Designing a nanobody against FliT

A phenylalanine near the start of the chain marked this site on FliT, a flagellar protein from Aneurinibacillus. It sat in a hydrophobic patch formed by several helices and bordered by polar side chains.

The target sequence: MTEEWTNQKEKLFVEFKKQTLIQLSAVREEDTWRFSQSVAACAQLIAQINQLEVQDLDGYKNTLQQIGQDIVNMRTEISNLLPAWHEKVRRKMLQEQTSRKVKNVYEEEEYIPPIFMDKRK

The starting binder, a 122-residue nanobody: QVQLAESGGGLVQAGGSLRLSCAASGRTSSIKAMGWFRQAPGKERDFVAGILVNDGSTYYADSVKGRFTITRDNYKNTLYLQMDSLKPEDTAVYYCKGNTYDPSSLEFDDVWGQGTLVTVSS

Backbone model:
């Protein structure tokens, strides 16, 4: 393995930040399809990130800590926005009586509230 | 690294009240958010209420607004759910959840308690 492969955790952090941005955009645009996809992607990335140990490289670790803080901040904003959107979808379900669009939103509830991910086996 | 333990469940008559507690232990400084979820028999697990550690912002499912109150004691690292005006449809196993991020290990984690049963009789 080259030293470039020691950056695998950074690559996963960058991708997690990207998917979290997609999730935040999906909440703001009320895009249930993109939200559902980004939730699944983030769950997979968390599992992969947690399997990798942090190496003792001072400058590198500080960079990852900042990316991690950016992710936490965005997930906090998602949590602030989601209850209103979830209520909008619930009201539309009762009004329109359509199953497919509502079904995707229910699957979001099954996977995660915005800041939480279910890791049960 | 973080462990959650719920308590306070039990049997109560409709219109009554219960207070659930969730004690957090271990690396509790890594907790960024906490919440309550519930699962009724034959149903999927539903969000009930959540609280953000950094600013104390609270969130509620529409079905519990005005009846349930989530609070957190930072000193004791304990999450509470005060449940008032209980209805039979509130019958469920209630779970405490924590989201963690540890900047020392660069790890994100979801932590769940084992659940506490709340039964509301008519």
């Amino acid at each position: 393995m080259t030293e470039e492969w020691t950056n695998q955790k950074e690559k996963l952090f960058v991708e997690f930040k990207k998917q979290t941005l997609i999730q935040l955009s999906a909440v703001r645009e009320e895009d249930t399809w993109r939200f559902s996809q980004s939730v699944a992607a983030c769950a997979q990335l968390i599992a992969q990130i947690n399997q990798l140990e942090v190496q003792d490289l001072d400058g590198y670790k500080n960079t990852l800590q900042q990316i991690g803080q950016d992710i936490v901040n965005m997930r906090t904003e998602i949590s602030n926005l989601l209850p209103a959107w979830h209520e909008k979808v619930r009201r539309k379900m009762l009004q329109e009586q359509t199953s497919r669009k509502v079904k995707n939103v229910y699957e979001e509830e099954e996977y995660i509230p915005p800041i939480f991910m279910d890791k049960r086996k | 690294q973080v462990q959650l333990a719920e308590s306070g469940g039990g049997l109560v008559q409709a219109g009554g009240s219960l207070r659930l507690s969730c004690a957090a232990s271990g690396r509790t400084s890594s907790i960024k958010a906490m919440g309550w979820f519930r699962q009724a028999p034959g149903k999927e697990r539903d969000f009930v209420a959540g609280i953000l550690v950094n600013d104390g912002s609270t969130y509620y499912a529409d079905s519990v607004k005005g009846r349930f109150t989530i609070t957190r004691d930072n000193y004791k690292n304990t999450l509470y759910l005060q449940m008032d005006s209980l209805k039979p449809e509130d019958t469920a196993v209630y779970y405490c959840k924590g989201n963690t991020y540890d900047p020392s290990s660069l790890e994100f984690d979801d932590v769940w308690g084992q659940g506490t049963l709340v039964t509301v009789s008519s």

Every structure and outcome here came from computational prediction rather than measurement. Numbering is sequential along each chain and follows no antibody scheme.

At the start, the binder's CDR3 loop covered the patch around target F13, CDR2 lay against target T76 to P83, and several binder residues touched the target's tail around I115 and F116. Each trial modified the best design up to that point, called the working design.

Trial 1 was L106M in CDR3, which ranked below the working design for predicted binding. The leucine had nestled among target F13, V54, L64 and Q65, with its backbone hydrogen-bonded to target K9. The methionine variant could not be placed reliably. Methionine is also hydrophobic, so its longer, more flexible shape may have been the problem.

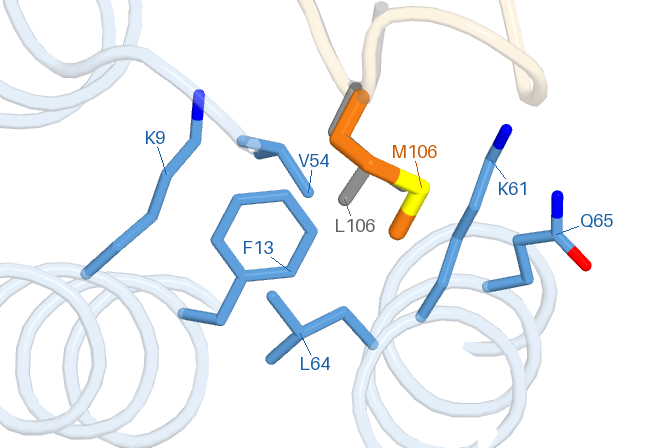
L106M near target F13, V54 and L64, with the old side chain gray, the new one orange and target residues blue. The close-ups each come from a single predicted structure, whose polar contacts are dashed; some don't hold up in repeat predictions, and the text doesn't count them.

Trial 2 combined N99D and L106G in CDR3, and by the model's account the pair likely diminished binding. Binder N99 had hydrogen-bonded to the backbone of target I115 and touched both I115 and F116. Aspartate added a charge there, while glycine removed the leucine's packing surface. No dependable complex emerged, and either replacement could have been responsible.

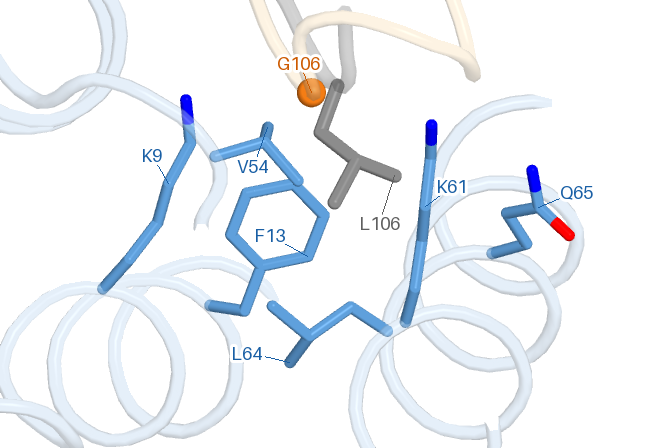
L106G overlaid on the earlier pose, near target F13, V54 and L64.

Trial 3 tested Y59R, N99K, L106R and F108L, giving a binder predicted to be looser than the working design. In CDR2, Y59 had rested on target S79, N80 and P83, while F108 in CDR3 had met target F13, F16, I46 and I71. Adding charge and removing a ring plausibly suited the hydrophobic patch poorly, but the binding geometry was uncertain and no replacement was isolated.

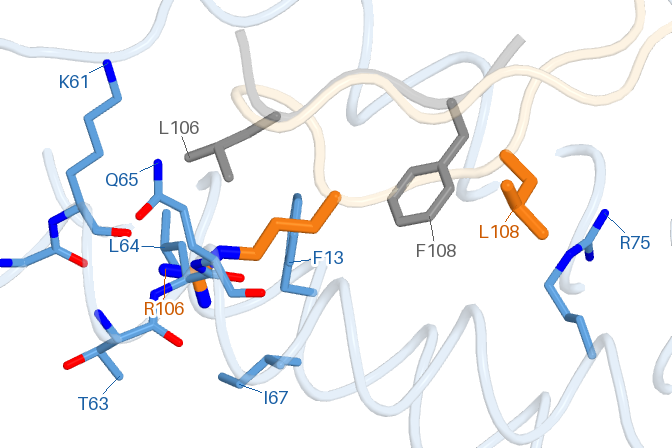
F108L and L106R overlaid on the earlier pose, near target F13, L64 and I67.

Trial 4, Y101K: predicted binding deteriorated. This CDR3 tyrosine had lain over target G68 and V72 and hydrogen-bonded to the backbone of target Q65. A glycine leaves room on a helix for a flat ring, which lysine probably could not imitate. The model found no convincing fit.

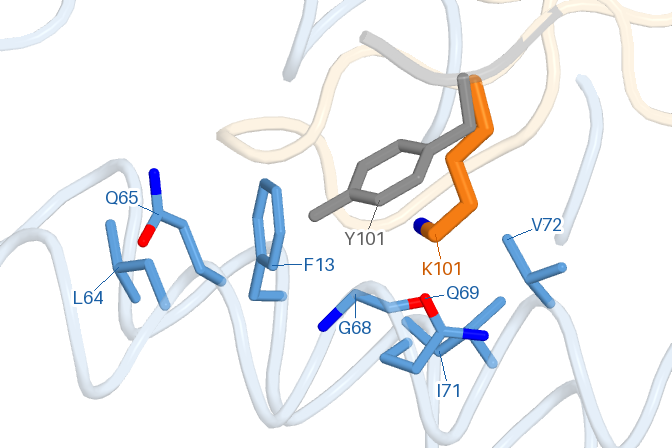
Y101K overlaid on the earlier pose, near target Q65, G68 and V72.

In trial 5, the model suggested that L52N with Y59H, both in CDR2, enhanced recognition of the target. N52 kept the leucine's contact with target T76 and added a hydrogen bond to target N80. H59 still touched target S79, N80 and P83, and gained a hydrogen bond to the S79 backbone. Compact polar groups seemed to suit this polar stretch of helix, though neither could be credited alone. Both entered the working design.

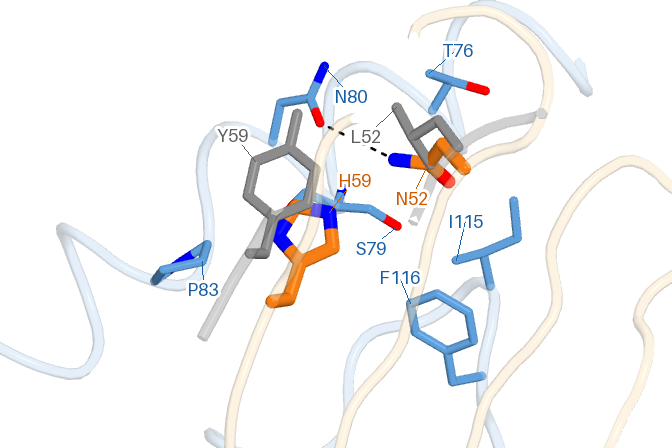
Y59H and L52N near target T76, S79, N80 and P83.

With N99R in trial 6, predicted affinity sank far below that of the working design. The asparagine had still been bonded to the backbone of target I115, and the much longer arginine may not have fitted there. The variant had no trustworthy placement.

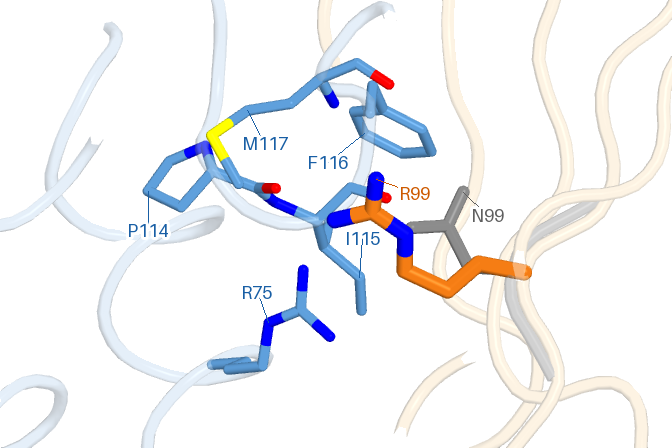
N99R overlaid on the earlier pose, near target R75, I115 and F116.

Benchmarked against the working design, Y101F in trial 7 ranked far lower for predicted binding. Phenylalanine kept the ring but lacked the hydroxyl that had bonded to the backbone of target Q65. That bond may have mattered in this design, although the new complex was too uncertain to confirm it.

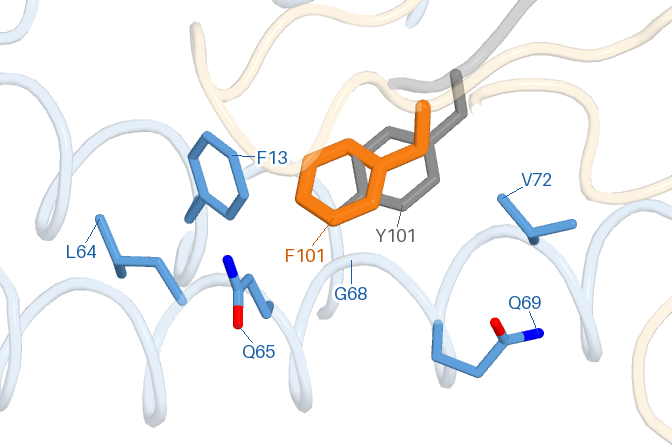
Y101F near target Q65, G68 and V72.

Trial 8 was S104L in CDR3, which according to the model likely diminished binding greatly. The serine had only grazed target V54, K61 and Q65, and the variant gave no clear binding arrangement, so the contacts did not explain the loss.

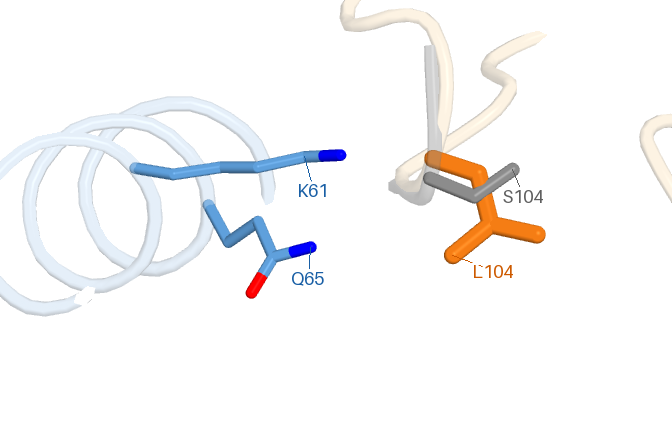
S104L near target K61 and Q65.

Trial 9 evaluated N99H, and the result was expected to bind far more loosely. No reliable complex was found. Like arginine, histidine perhaps failed to reproduce the small amide's fit against target I115.

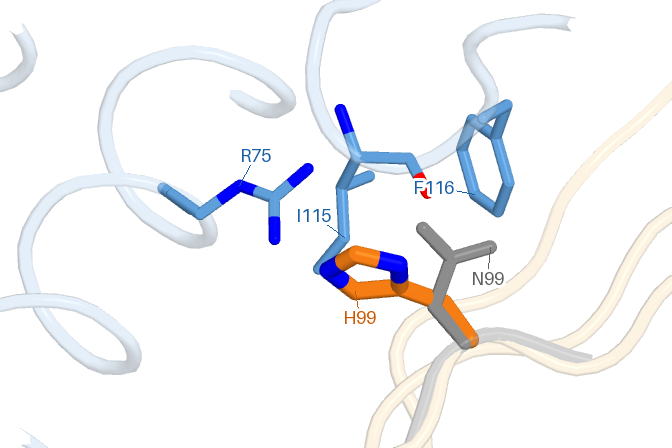
N99H overlaid on the earlier pose, near target R75, I115 and F116.

Trial 10, L106I: computed binding deteriorated sharply, leaving the binder's position in doubt. Isoleucine matches leucine in size but branches closer to the backbone, which suggested that shape mattered beside target F13, V54 and L64.

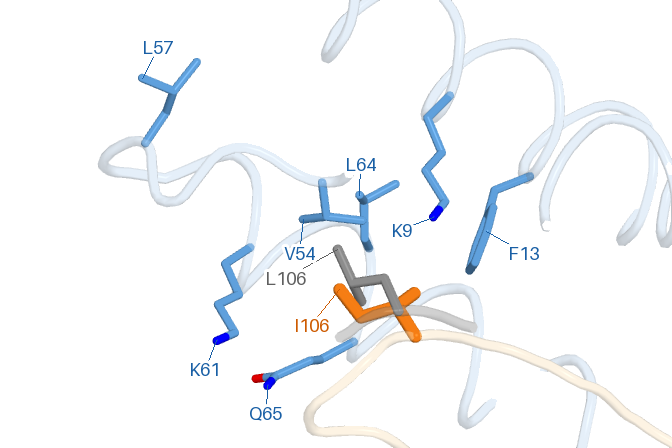
L106I near target F13, V54 and L64.

In trial 11, the model suggested that Y101T severely hindered recognition. Threonine has a hydroxyl, but was probably too short to cover target G68 and V72 and reach the Q65 backbone as tyrosine had. Its own contacts could not be established.

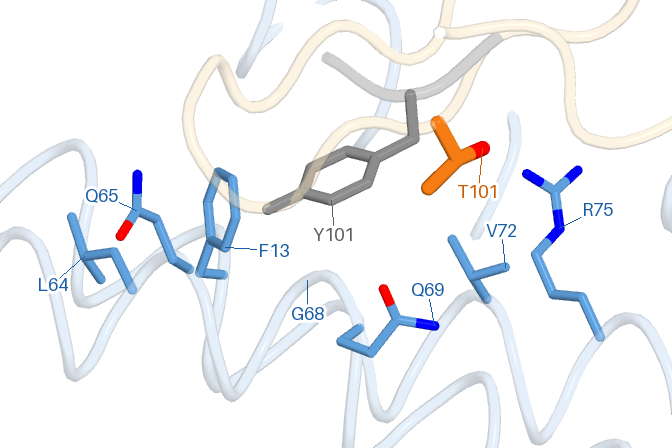
Y101T overlaid on the earlier pose, near target Q65, G68 and V72.

With L106W in trial 12, modelled affinity fell far below that of the working design. There was no credible fit, and tryptophan may simply have been too large for the space leucine had filled beside target F13 and L64.

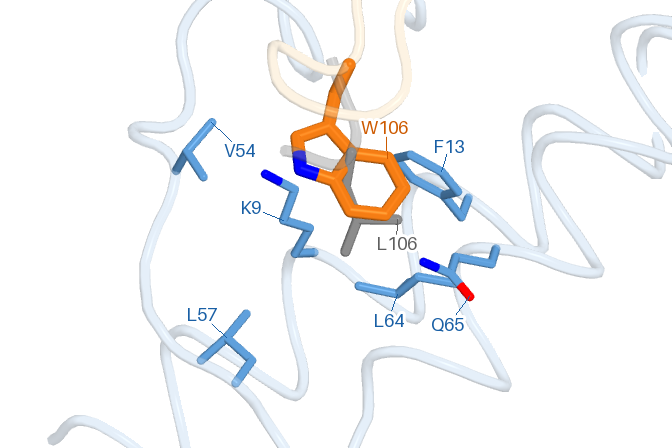
L106W near target F13, V54, L57 and L64.

Trial 13 was K32Y in CDR1, which ranked above the working design for predicted binding. The lysine had touched target V72. Tyrosine kept that contact and added a hydrogen bond to target R75, plausibly a better neighbour for a neutral hydroxyl than for another positive charge. Y32 was carried forward.

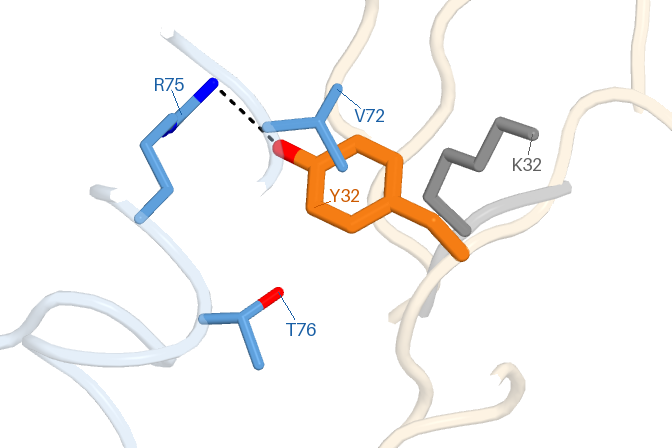
K32Y near target V72, R75 and T76.

Trial 14 made A33N, also in CDR1, and by the model's account it likely enhanced binding. Alanine had only brushed target F116, whereas asparagine hydrogen-bonded to target T76 and S79. Binder framework residue F37 lost its contact with target F116, so the gain on the helix apparently outweighed a loss on the tail. N33 joined the working design.

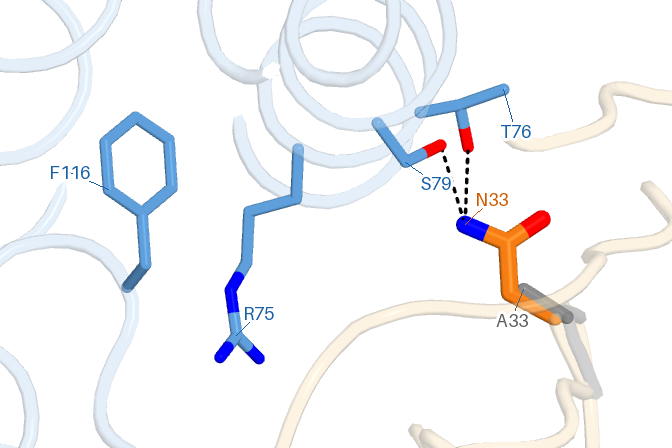
A33N near target T76, S79 and F116.

Trial 15 evaluated N99R, Y101F, P103T and E107T together in CDR3, and the result was predicted to bind more tightly. F101 lost the tyrosine's hydrogen bond but packed against target F13 and Q65 as well as G68 and V72. T103 kept the proline's packing and backbone hydrogen bond with target Q65, and T107 touched target N50 as the glutamate had. R99 brought a like charge close to target R75. Binder N33 also lost its bond to target T76, binder F108 its contact with target G68, and binder D110 its salt bridge with target R75.

Those contacts did not readily explain the gain, and no single replacement could take the credit. N99R and Y101F had each fared very badly alone, but in an earlier design. By this trial binder N99 no longer held target I115 and merely skimmed target R75, so replacing it may have cost less. All four replacements were kept.

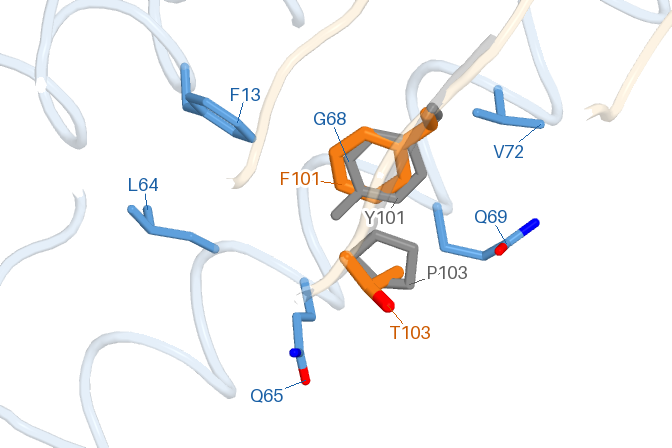
Y101F and P103T near target F13, Q65, G68 and V72.

Trial 16, H59K: predicted binding held about steady. Lysine touched target N80 in place of the histidine's contacts with target S79 and P83. The binder shifted, its Y32 losing the bond to target R75 and its N52 letting go of target T76 and N80. Why these losses cost so little was unclear. The working design retained H59.

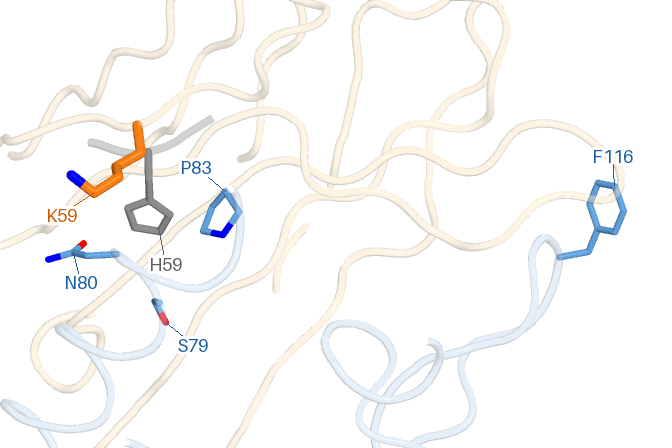
H59K near target S79, N80 and P83.

The best design overall came from trial 15 and carried K32Y, A33N, L52N, Y59H, N99R, Y101F, P103T and E107T. It ranked far above the start for predicted binding, and its interface was modelled with confidence.

The final sequence: QVQLAESGGGLVQAGGSLRLSCAASGRTSSIYNMGWFRQAPGKERDFVAGINVNDGSTHYADSVKGRFTITRDNYKNTLYLQMDSLKPEDTAVYYCKGRTFDTSSLTFDDVWGQGTLVTVSS

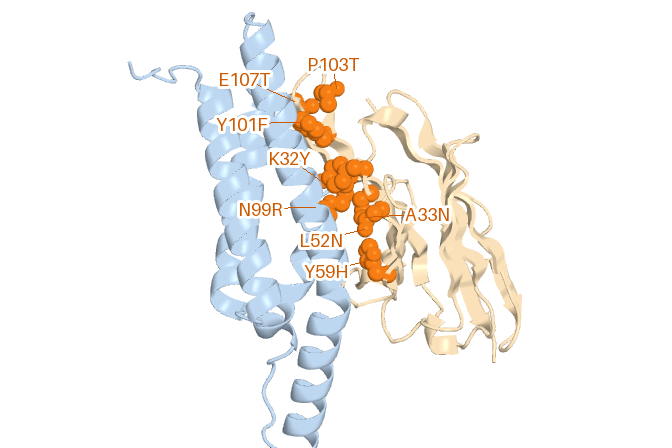
The whole final complex, with the target pale blue, the binder pale orange and side chains that differ from the start as orange spheres.

For this target, the predictions favored a hydrophobic CDR3 cluster, with binder F101, L106 and F108 around target F13 and loop backbone hydrogen bonds to target K9, N50, K61 and Q65. Leucine beat every alternative tried at binder position 106, whereas F108 was never changed alone. Position 101 did best with an aromatic ring, tyrosine at first and phenylalanine only alongside other replacements. Along target V72 to P83, the predictions favored side chains able to form hydrogen bonds, namely binder Y32, N33, N52 and H59, though lysine did about as well at 59.

They argued against reshaping binder L106, putting lysine or threonine at 101, swapping S104 for leucine, or replacing N99 while it still held the target's tail. Once a residue's contacts or neighbours had changed, however, a previously rejected replacement could be worth another trial.